Mutations in a minibinder against a bacterial transposase

Target, a bacterial transposase or one domain of it: MINGHAPKRFYLYAKPVDFRKGHQGLSVIVQEITKIDLFSGAAFIFRPKNAHAVKILTWDSSGLVLVHKKIEDRSFRWPPINDGVMSLSPVQFSALVEGIDWRKVHTARRTRKPKIIA

Starting design, a 74-residue minibinder: MSRSATVTADGKTFRAVREEKGNELEITLPNGWIIEFLVSDPSDPRAIRNARRYLRAAGASDADIDELLDAVLN

Structure prediction before any mutation:
């Protein structure tokens, strides 16, 4: 979940992008390269050339929102670099943004996502 | 010239930044996420509705949100 917006579908663009791109530059990638509907309410996840940041572009009910985060003490677990777009479940997305191995989230575990951090 | 403001409530710190000549509003949430909103007309209440919704979801009171956004939009 992204604060204040809960997309039901998550798409990861597996080719690294220049993170100097803002709303417009990333929208071009969604519309012209992935050709997925930018205004569907899905979240589009972008990776930088290094593994320490994530940017997420999403349309919610009142506008285009660009969310980003850096982690300084570990790397996000990205898929292999390719020109494709892959779909993530909400649980896989949550694992990805916390730096957890989201590829193993398909198993039936009791502790999928912590709700409280001390 | 940029404007910035910070509000701290219940140990949660919210920060807002807006460039005077830009059309983006940047919000930093207590969990470290940074959200950028396009604000083409700050006098239009619909332009900031998205920012208010995200701040509320992250635990800011309406009074804190008003204080934060008023400082950078006016």
């Amino acid at each position: 979940m992204i604060n204040g917006h809960a997309p039901k579908r998550f798409y990861l663009y597996a080719k690294p992008v220049d993170f100097r791109k803002g709303h417009q530059g990333l929208s071009v990638i969604v519309q012209e390269i992935t050709k997925i509907d930018l205004f569907s309410g899905a979240a589009f996840i972008f990776r930088p050339k290094n593994a320490h940041a994530v940017k997420i572009l999403t349309w919610d009910s009142s506008g285009l929102v660009l969310v980003h985060k850096k982690i300084e003490d570990r790397s996000f677990r990205w898929p292999p670099i390719n020109d494709g777009v892959m779909s993530l479940s909400p649980v896989q997305f949550s694992a990805l943004v916390e730096g957890i191995d989201w590829r193993k989230v398909h198993t039936a575990r009791r502790t999928r996502k912590p709700k409280i951090i001390a | 010239m940029s404007r910035s403001a910070t509000v701290t409530a219940d140990g949660k710190t919210f920060r807002a930044v807006r460039e005077e000549k830009g059309n983006e509003l940047e919000i930093t949430l207590p969990n470290g996420w940074i959200i950028e909103f396009l604000v083409s007309d700050p006098s239009d209440p619909r332009a900031i509705r998205n920012a208010r919704r995200y701040l509320r979801a992250a635990g800011a009171s309406d009074a804190d949100i008003d204080e934060l956004l008023d400082a950078v939009l006016n």

The site centres on the target strand that runs from L64 to K69. In the starting design, the binder's fourth strand lies along it, with binder I34 and E36 pairing backbone to backbone with target H68 and L66. Binder W33 rests against a largely hydrophobic patch that includes target V54, I56, V67 and V97, while binder L38, further along, meets H23 on a target helix. The binder's first helix faces the target's D60 to S62 loop and its N-terminal tail.

All structures and binding outcomes here are computed, and none is measured. Mutations always refer to the binder, and each variant is built on the running best, which at first is the starting design.

Variant 1. D64->V changes a residue in the binder's second helix that has no lasting contact with the target. Once it is made, the binder is predicted to grip the target about as tightly as the running best does. The valine also stays clear of the target, which probably explains why losing the charge matters so little. The starting design stays.

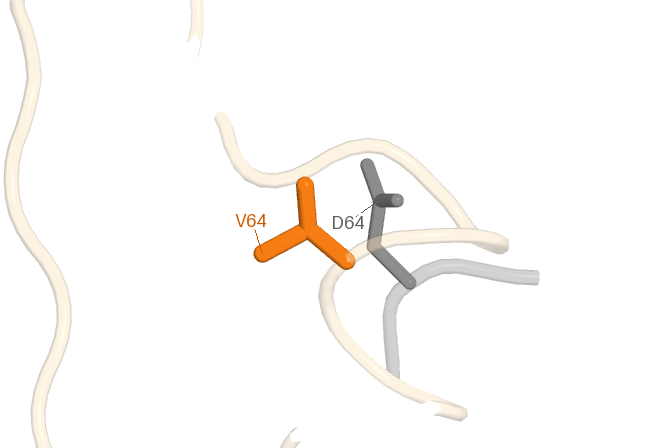
D64->V, with no target residue near enough to draw; close-ups show the old side chain in gray, the new one in orange and target residues in blue. Here and below, any dashes link polar atoms that lie close in one sampled model; the discussion ignores those that don't recur across predictions.

Variant 2. N31->H, I35->H and L38->Y come together. Loop residue N31 only grazes target N3 and K69, while on the fourth strand I35 lies against target V67 and L38 against target H23. The predicted effect on binding is strongly negative. No reliable bound structure emerges, so there are no new contacts to read. A polar ring may suit V67 poorly, but the loss cannot be assigned to any one mutation, and all are dropped.

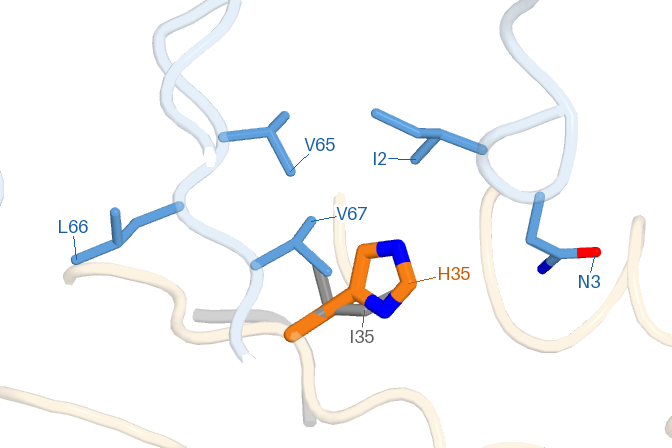
I35->H, shown with target I2, N3, V65, L66 and V67.

Variant 3. L38->T is made alone, replacing the leucine that leans on target H23. Should the binder carry it, its affinity is expected to fall. The placement of the binder is again uncertain. Threonine is shorter and more polar than leucine and may cover the histidine ring less well, though no dependable structure supports this. L38 is kept.

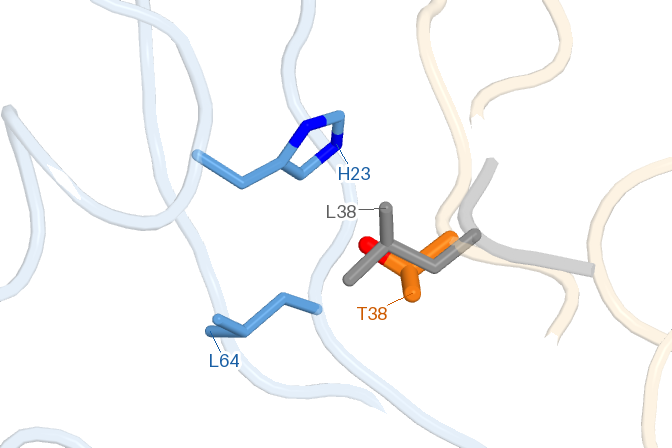
L38->T, shown with target H23 and L64.

Variant 4. I34->V and E36->D each shorten a side chain on the pairing strand. I34 pairs with target H68 and lies against it. E36 pairs with and touches target L66, hydrogen-bonds to target H68, and bonds through its backbone to target H23. The binder bearing both is predicted to outperform the running best. V34 and D36 keep these hydrogen bonds, although D36 gives up the packing against L66 and binder R53 loses a bond to the backbone of target G4. The contacts do not explain the gain. Shorter side chains may make the same bonds with less freedom to lose, but neither mutation can be credited alone. This becomes the running best.

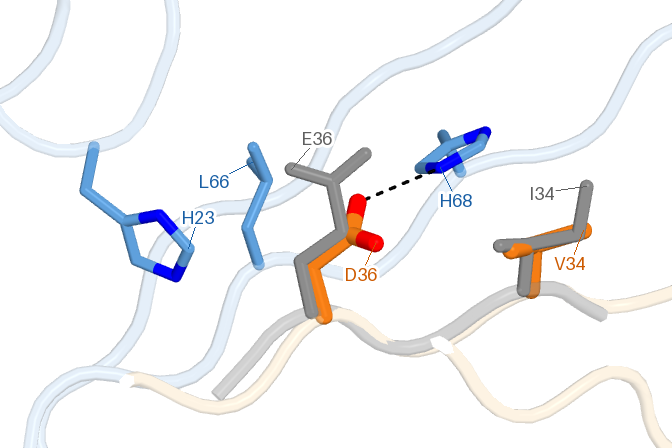
E36->D and I34->V, shown with target H23, L66 and H68.

Variant 5. D36->H, F37->Y and N50->H are combined. D36 bonds to target H23, L66 and H68, F37 sits against target V65, and N50, in the first helix, hydrogen-bonds to target D60 and S62. The variant behaves in the prediction as a severely compromised binder. Its position on the target cannot be established. Histidine rings might crowd places where small polar residues made hydrogen bonds, but the mutations cannot be separated here. None is kept.

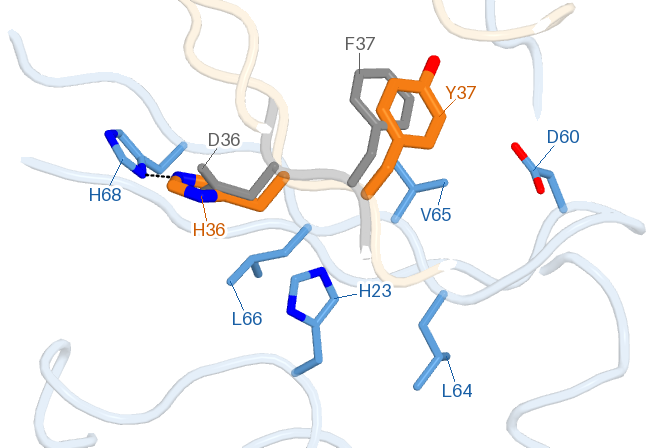
D36->H and F37->Y, shown with target H23, D60, L64, V65, L66 and H68.

Variant 6. V34->L and L38->Q alter the residues lying against target H68 and H23, respectively. Modelling suggests that the binder loses affinity. L34 still pairs with and touches H68, and Q38 still meets H23. Leucine favors a strand less than valine does, and glutamine offers a more polar surface than leucine, so either could be responsible. Both are discarded.

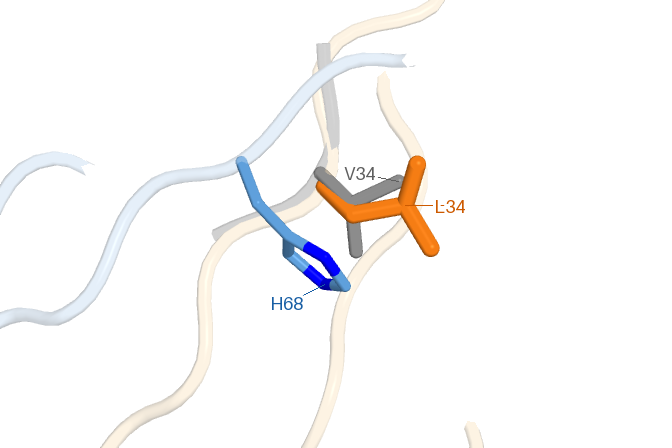
V34->L, shown with target H68.

Variant 7. L38->K puts a flexible, positively charged side chain where leucine meets target H23. Once it is made, the binder is predicted to hold the target more loosely than the running best does. K38 still reaches H23, but binder E24, on the neighbouring strand, loses its hydrogen bond and packing with that histidine. The lysine may be disturbing the arrangement around H23. The leucine stays.

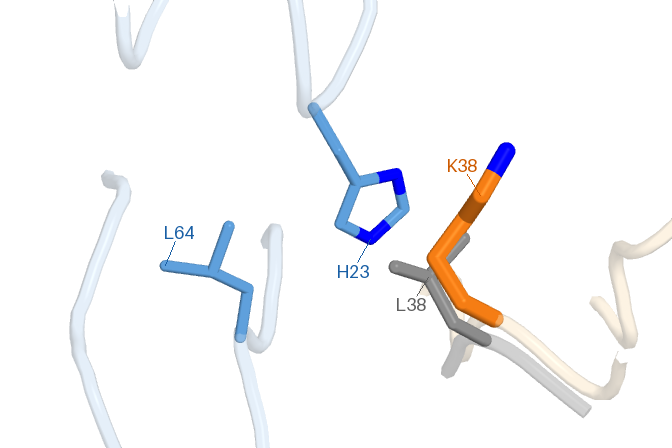
L38->K, shown with target H23 and L64.

Variant 8. L38->R replaces the same leucine, beside target H23, with arginine. The computed effect on binding is negative. R38 also lies against H23, and this time binder E24 keeps its contacts, so their loss cannot be the general explanation. The replacements so far are all more polar than leucine, which suggests that a nonpolar surface matters here. L38 remains.

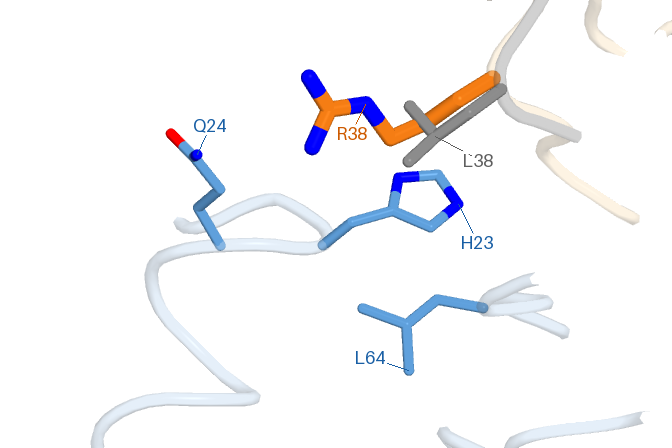
L38->R, shown with target H23, Q24 and L64.

Variant 9. Y54->W enlarges a ring in the first helix that touches target I2, H5 and V65 and hydrogen-bonds to target D60. Should the binder carry it, its affinity is expected to hold steady. W54 keeps these contacts, reaches target N3 and V67, and adds a backbone hydrogen bond with N3. There seems to be room for either aromatic, but the wider contact brings no predicted benefit. Y54 is retained.

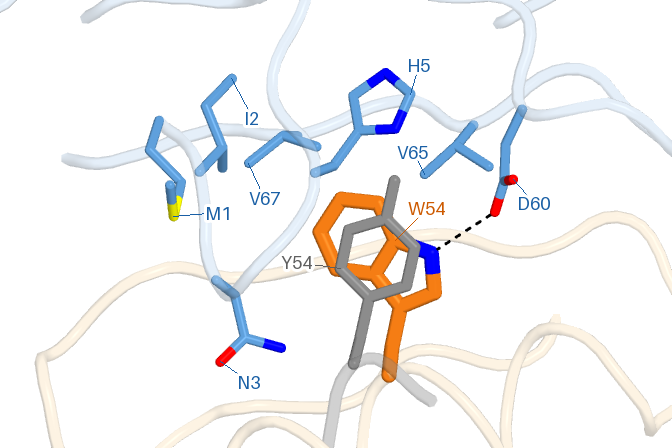
Y54->W, shown with target I2, N3, H5, D60, V65 and V67.

Variant 10. N50->S shortens the helix residue that hydrogen-bonds to target D60 and S62. The binder bearing it is predicted to outperform the running best. S50 keeps the bond to D60 and loses the one to S62. A small hydroxyl side chain may serve the carboxylate well while crowding the loop less, so the fit of a bond may matter more than having an extra one. The variant becomes the running best.

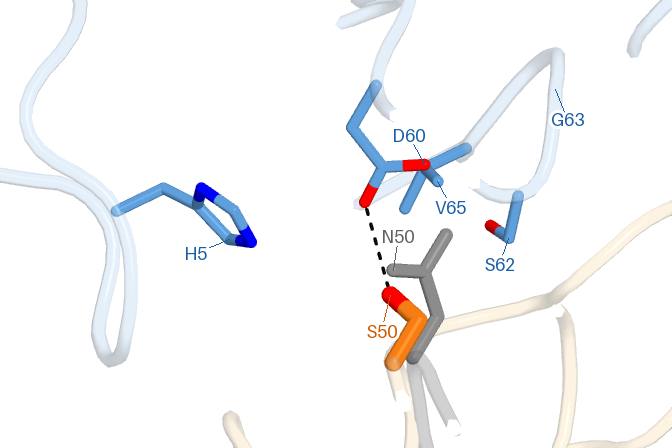
N50->S, shown with target H5, D60, S62, G63 and V65.

Variant 11. F37->E puts an acid in place of the ring resting on target V65. In the prediction, the variant behaves as a compromised binder. E37 loses V65 and only brushes target H23 and L64. A carboxylate is a poor partner for valine, and the lost hydrophobic cover is the likely cost. F37 stays.

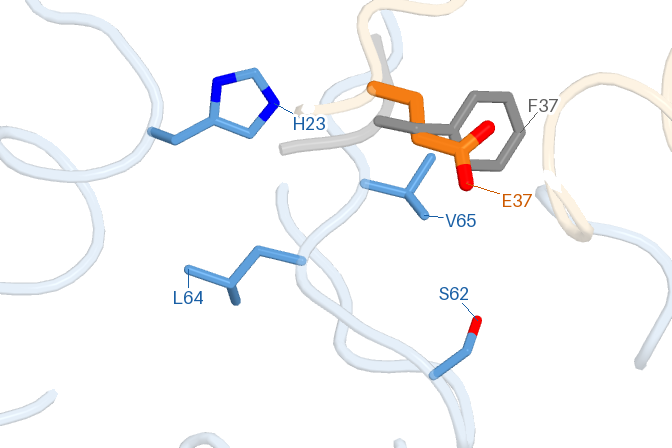
F37->E, shown with target H23, S62, L64 and V65.

Variant 12. I35->M exchanges the branched side chain against target V67 for an unbranched one. Modelling suggests that the binder retains its affinity. M35 also contacts V67, and binder Y54 regains a hydrogen bond to target D60. The position appears to accept nonpolar side chains of different shapes. The mutation is not adopted.

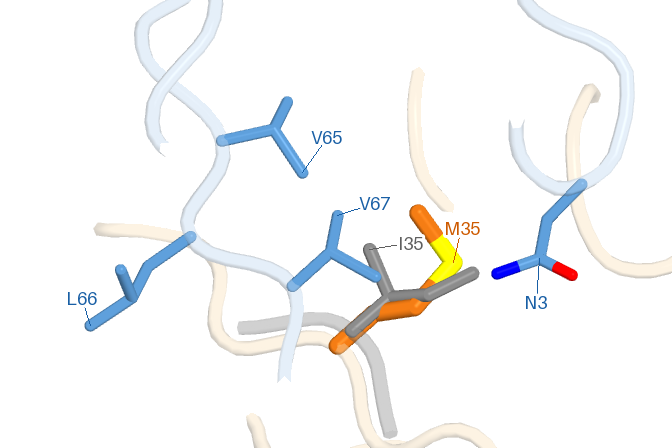
I35->M, shown with target N3, V65, L66 and V67.

Variant 13. N31->D adds a negative charge to a loop residue whose backbone now hydrogen-bonds to target K69. Once it is made, the binder is predicted to grip the target more tightly than the running best does. The backbone bond persists. Binder W33 gains contact with target I2 and binder A57 with target N3, while binder L29 leaves N3. The acid may complement K69 or settle the loop, although no salt bridge appears. This is the new running best.

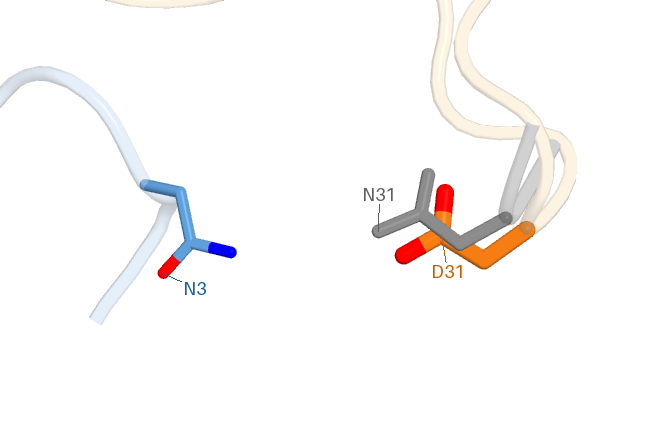
N31->D, shown with target N3.

Variant 14. D31->A removes the carboxylate from the residue whose backbone bonds to target K69. The predicted effect on binding is negative. A31 keeps that bond, but binder W33 loses contact with target I2 and V54. In this background, the aspartate may help indirectly by positioning the nearby tryptophan. D31 is kept.

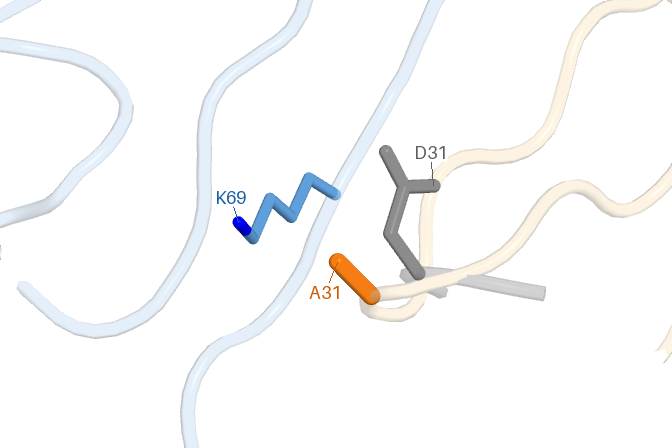
D31->A, shown with target K69.

Variant 15. E19->D, I35->V and A47->L are made together. E19 is in a loop with no regular target contact, I35 lies against target V67, and A47, in the first helix, grazes target S62. Should the binder carry all three, its affinity is expected to rise. D19 stays clear of the target, V35 keeps V67, and L47 still only grazes S62. Binder Y54 gains target V67 and leaves G4, binder R46 shifts from target S62 to S61, and binder R53 loses a bond to the G4 backbone that it had recovered. The smaller valine may let Y54 approach V67, but no mutation is isolated. All three enter the running best.

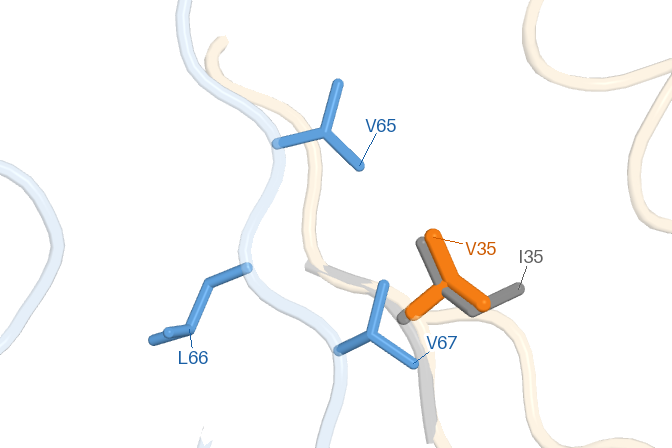
I35->V, shown with target V65, L66 and V67.

Variant 16. D36->N removes the charge from the residue bonded to target H23, L66 and H68. The binder bearing it is predicted to perform like the running best. N36 makes the same hydrogen bonds, while binder R53 picks up contact with target G4, and binder Y54 with target I2 and G4. A short side chain able to bond to H68 seems sufficient, charged or not. D36 stays.

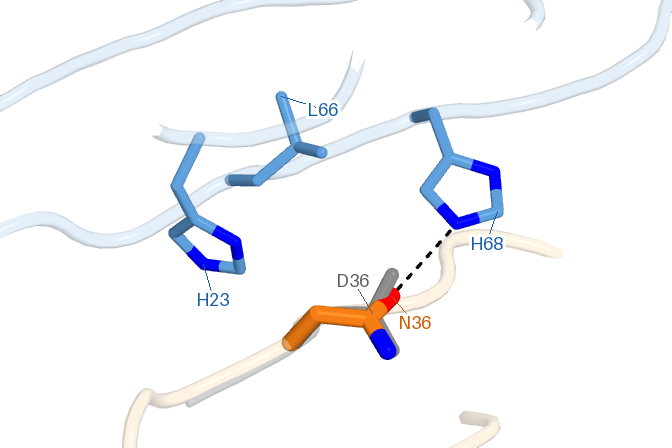
D36->N, shown with target H23, L66 and H68.

Variant 17. D31->A is paired with R49->H. The backbone of D31 bonds to target K69, and R49, in the first helix, just brushes target S61. The variant is predicted to behave as a binder equivalent to the running best. A31 keeps its backbone bond, H49 has no lasting target contact, and binder R53 and Y54 make the same gains as in variant 16. Unlike in variant 14, W33 keeps its contacts. Either R49->H or the mutations of variant 15 may offset the alanine, so the value of D31 appears to depend on context. Neither mutation is adopted.

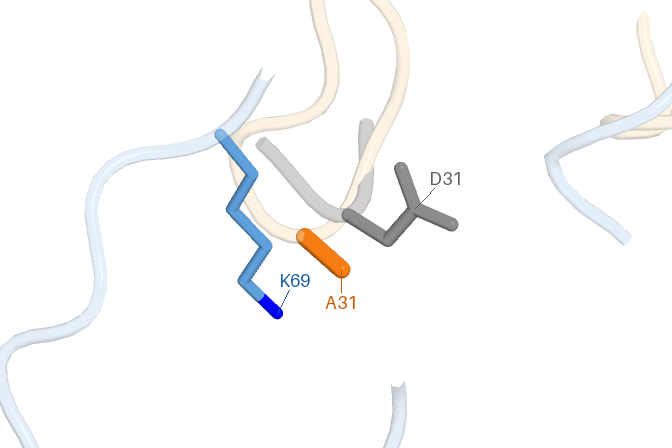
D31->A, shown with target K69.

Variant 18. F37->Y adds a hydroxyl to the ring against target V65. Modelling suggests that the binder retains its affinity. Y37 keeps V65 and also touches target S62, and binder Y54 gains target I2. Preserving the ring seems to be enough. This points to the histidines as the likelier trouble in variant 5, although the background has since changed. F37 is kept.

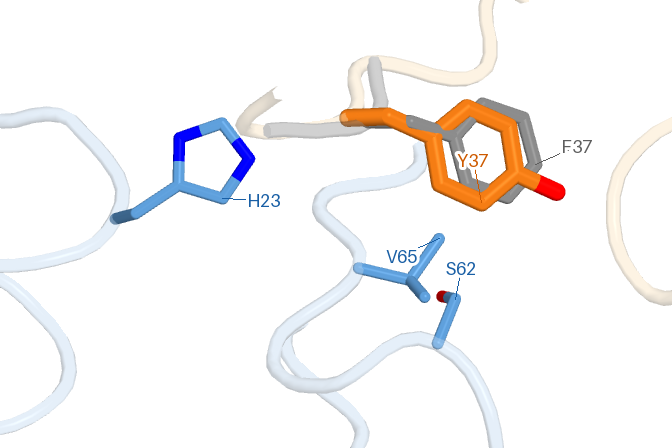
F37->Y, shown with target H23, S62 and V65.

The best design overall is variant 15, which carries E19->D, N31->D, I34->V, I35->V, E36->D, A47->L and N50->S. It is predicted to bind far better than the starting design, and its interface is modelled with confidence.

Final design: MSRSATVTADGKTFRAVRDEKGNELEITLPDGWVVDFLVSDPSDPRLIRSARRYLRAAGASDADIDELLDAVLN

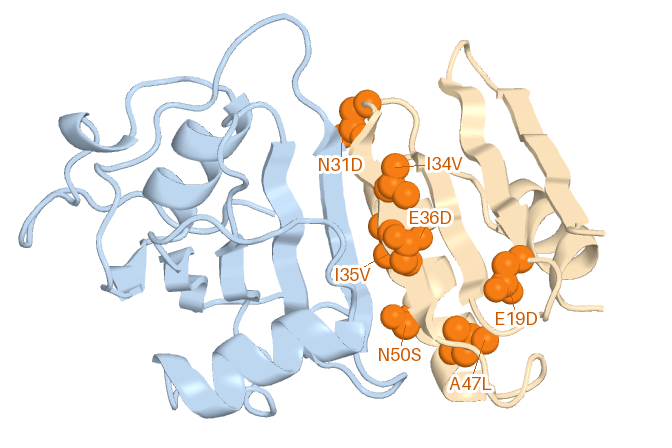
The whole final complex, with the target in pale blue, the binder in pale orange and side chains that differ from the start as orange spheres.

For this target, the predictions favor a binder strand that pairs with target L66 and H68. Valine at binder 34 and a short hydrogen-bonding residue at 36, aspartate or asparagine, suit that pairing. Target V67 takes a nonpolar side chain at binder 35, whether valine, isoleucine or methionine, and target V65 takes an aromatic ring at binder 37. Leucine at binder 38 is preferred against target H23 over every replacement tried. Binder W33 covers the patch around target V54, I56 and V97, though it is never varied.

Around the strand, the predictions favor serine at binder 50 facing target D60, and accept tyrosine or tryptophan at binder 54. Binder R53, also never varied, keeps a salt bridge with target D60. Aspartate at binder 31, by target K69, helps in at least one background. The predictions argue against an acid at binder 37 and polar or charged residues at 38. Histidines at binder 31, 35, 36 and 50 warrant caution, though they appear only in combinations. Extra contacts with the target's N-terminal tail do not reliably improve predicted binding.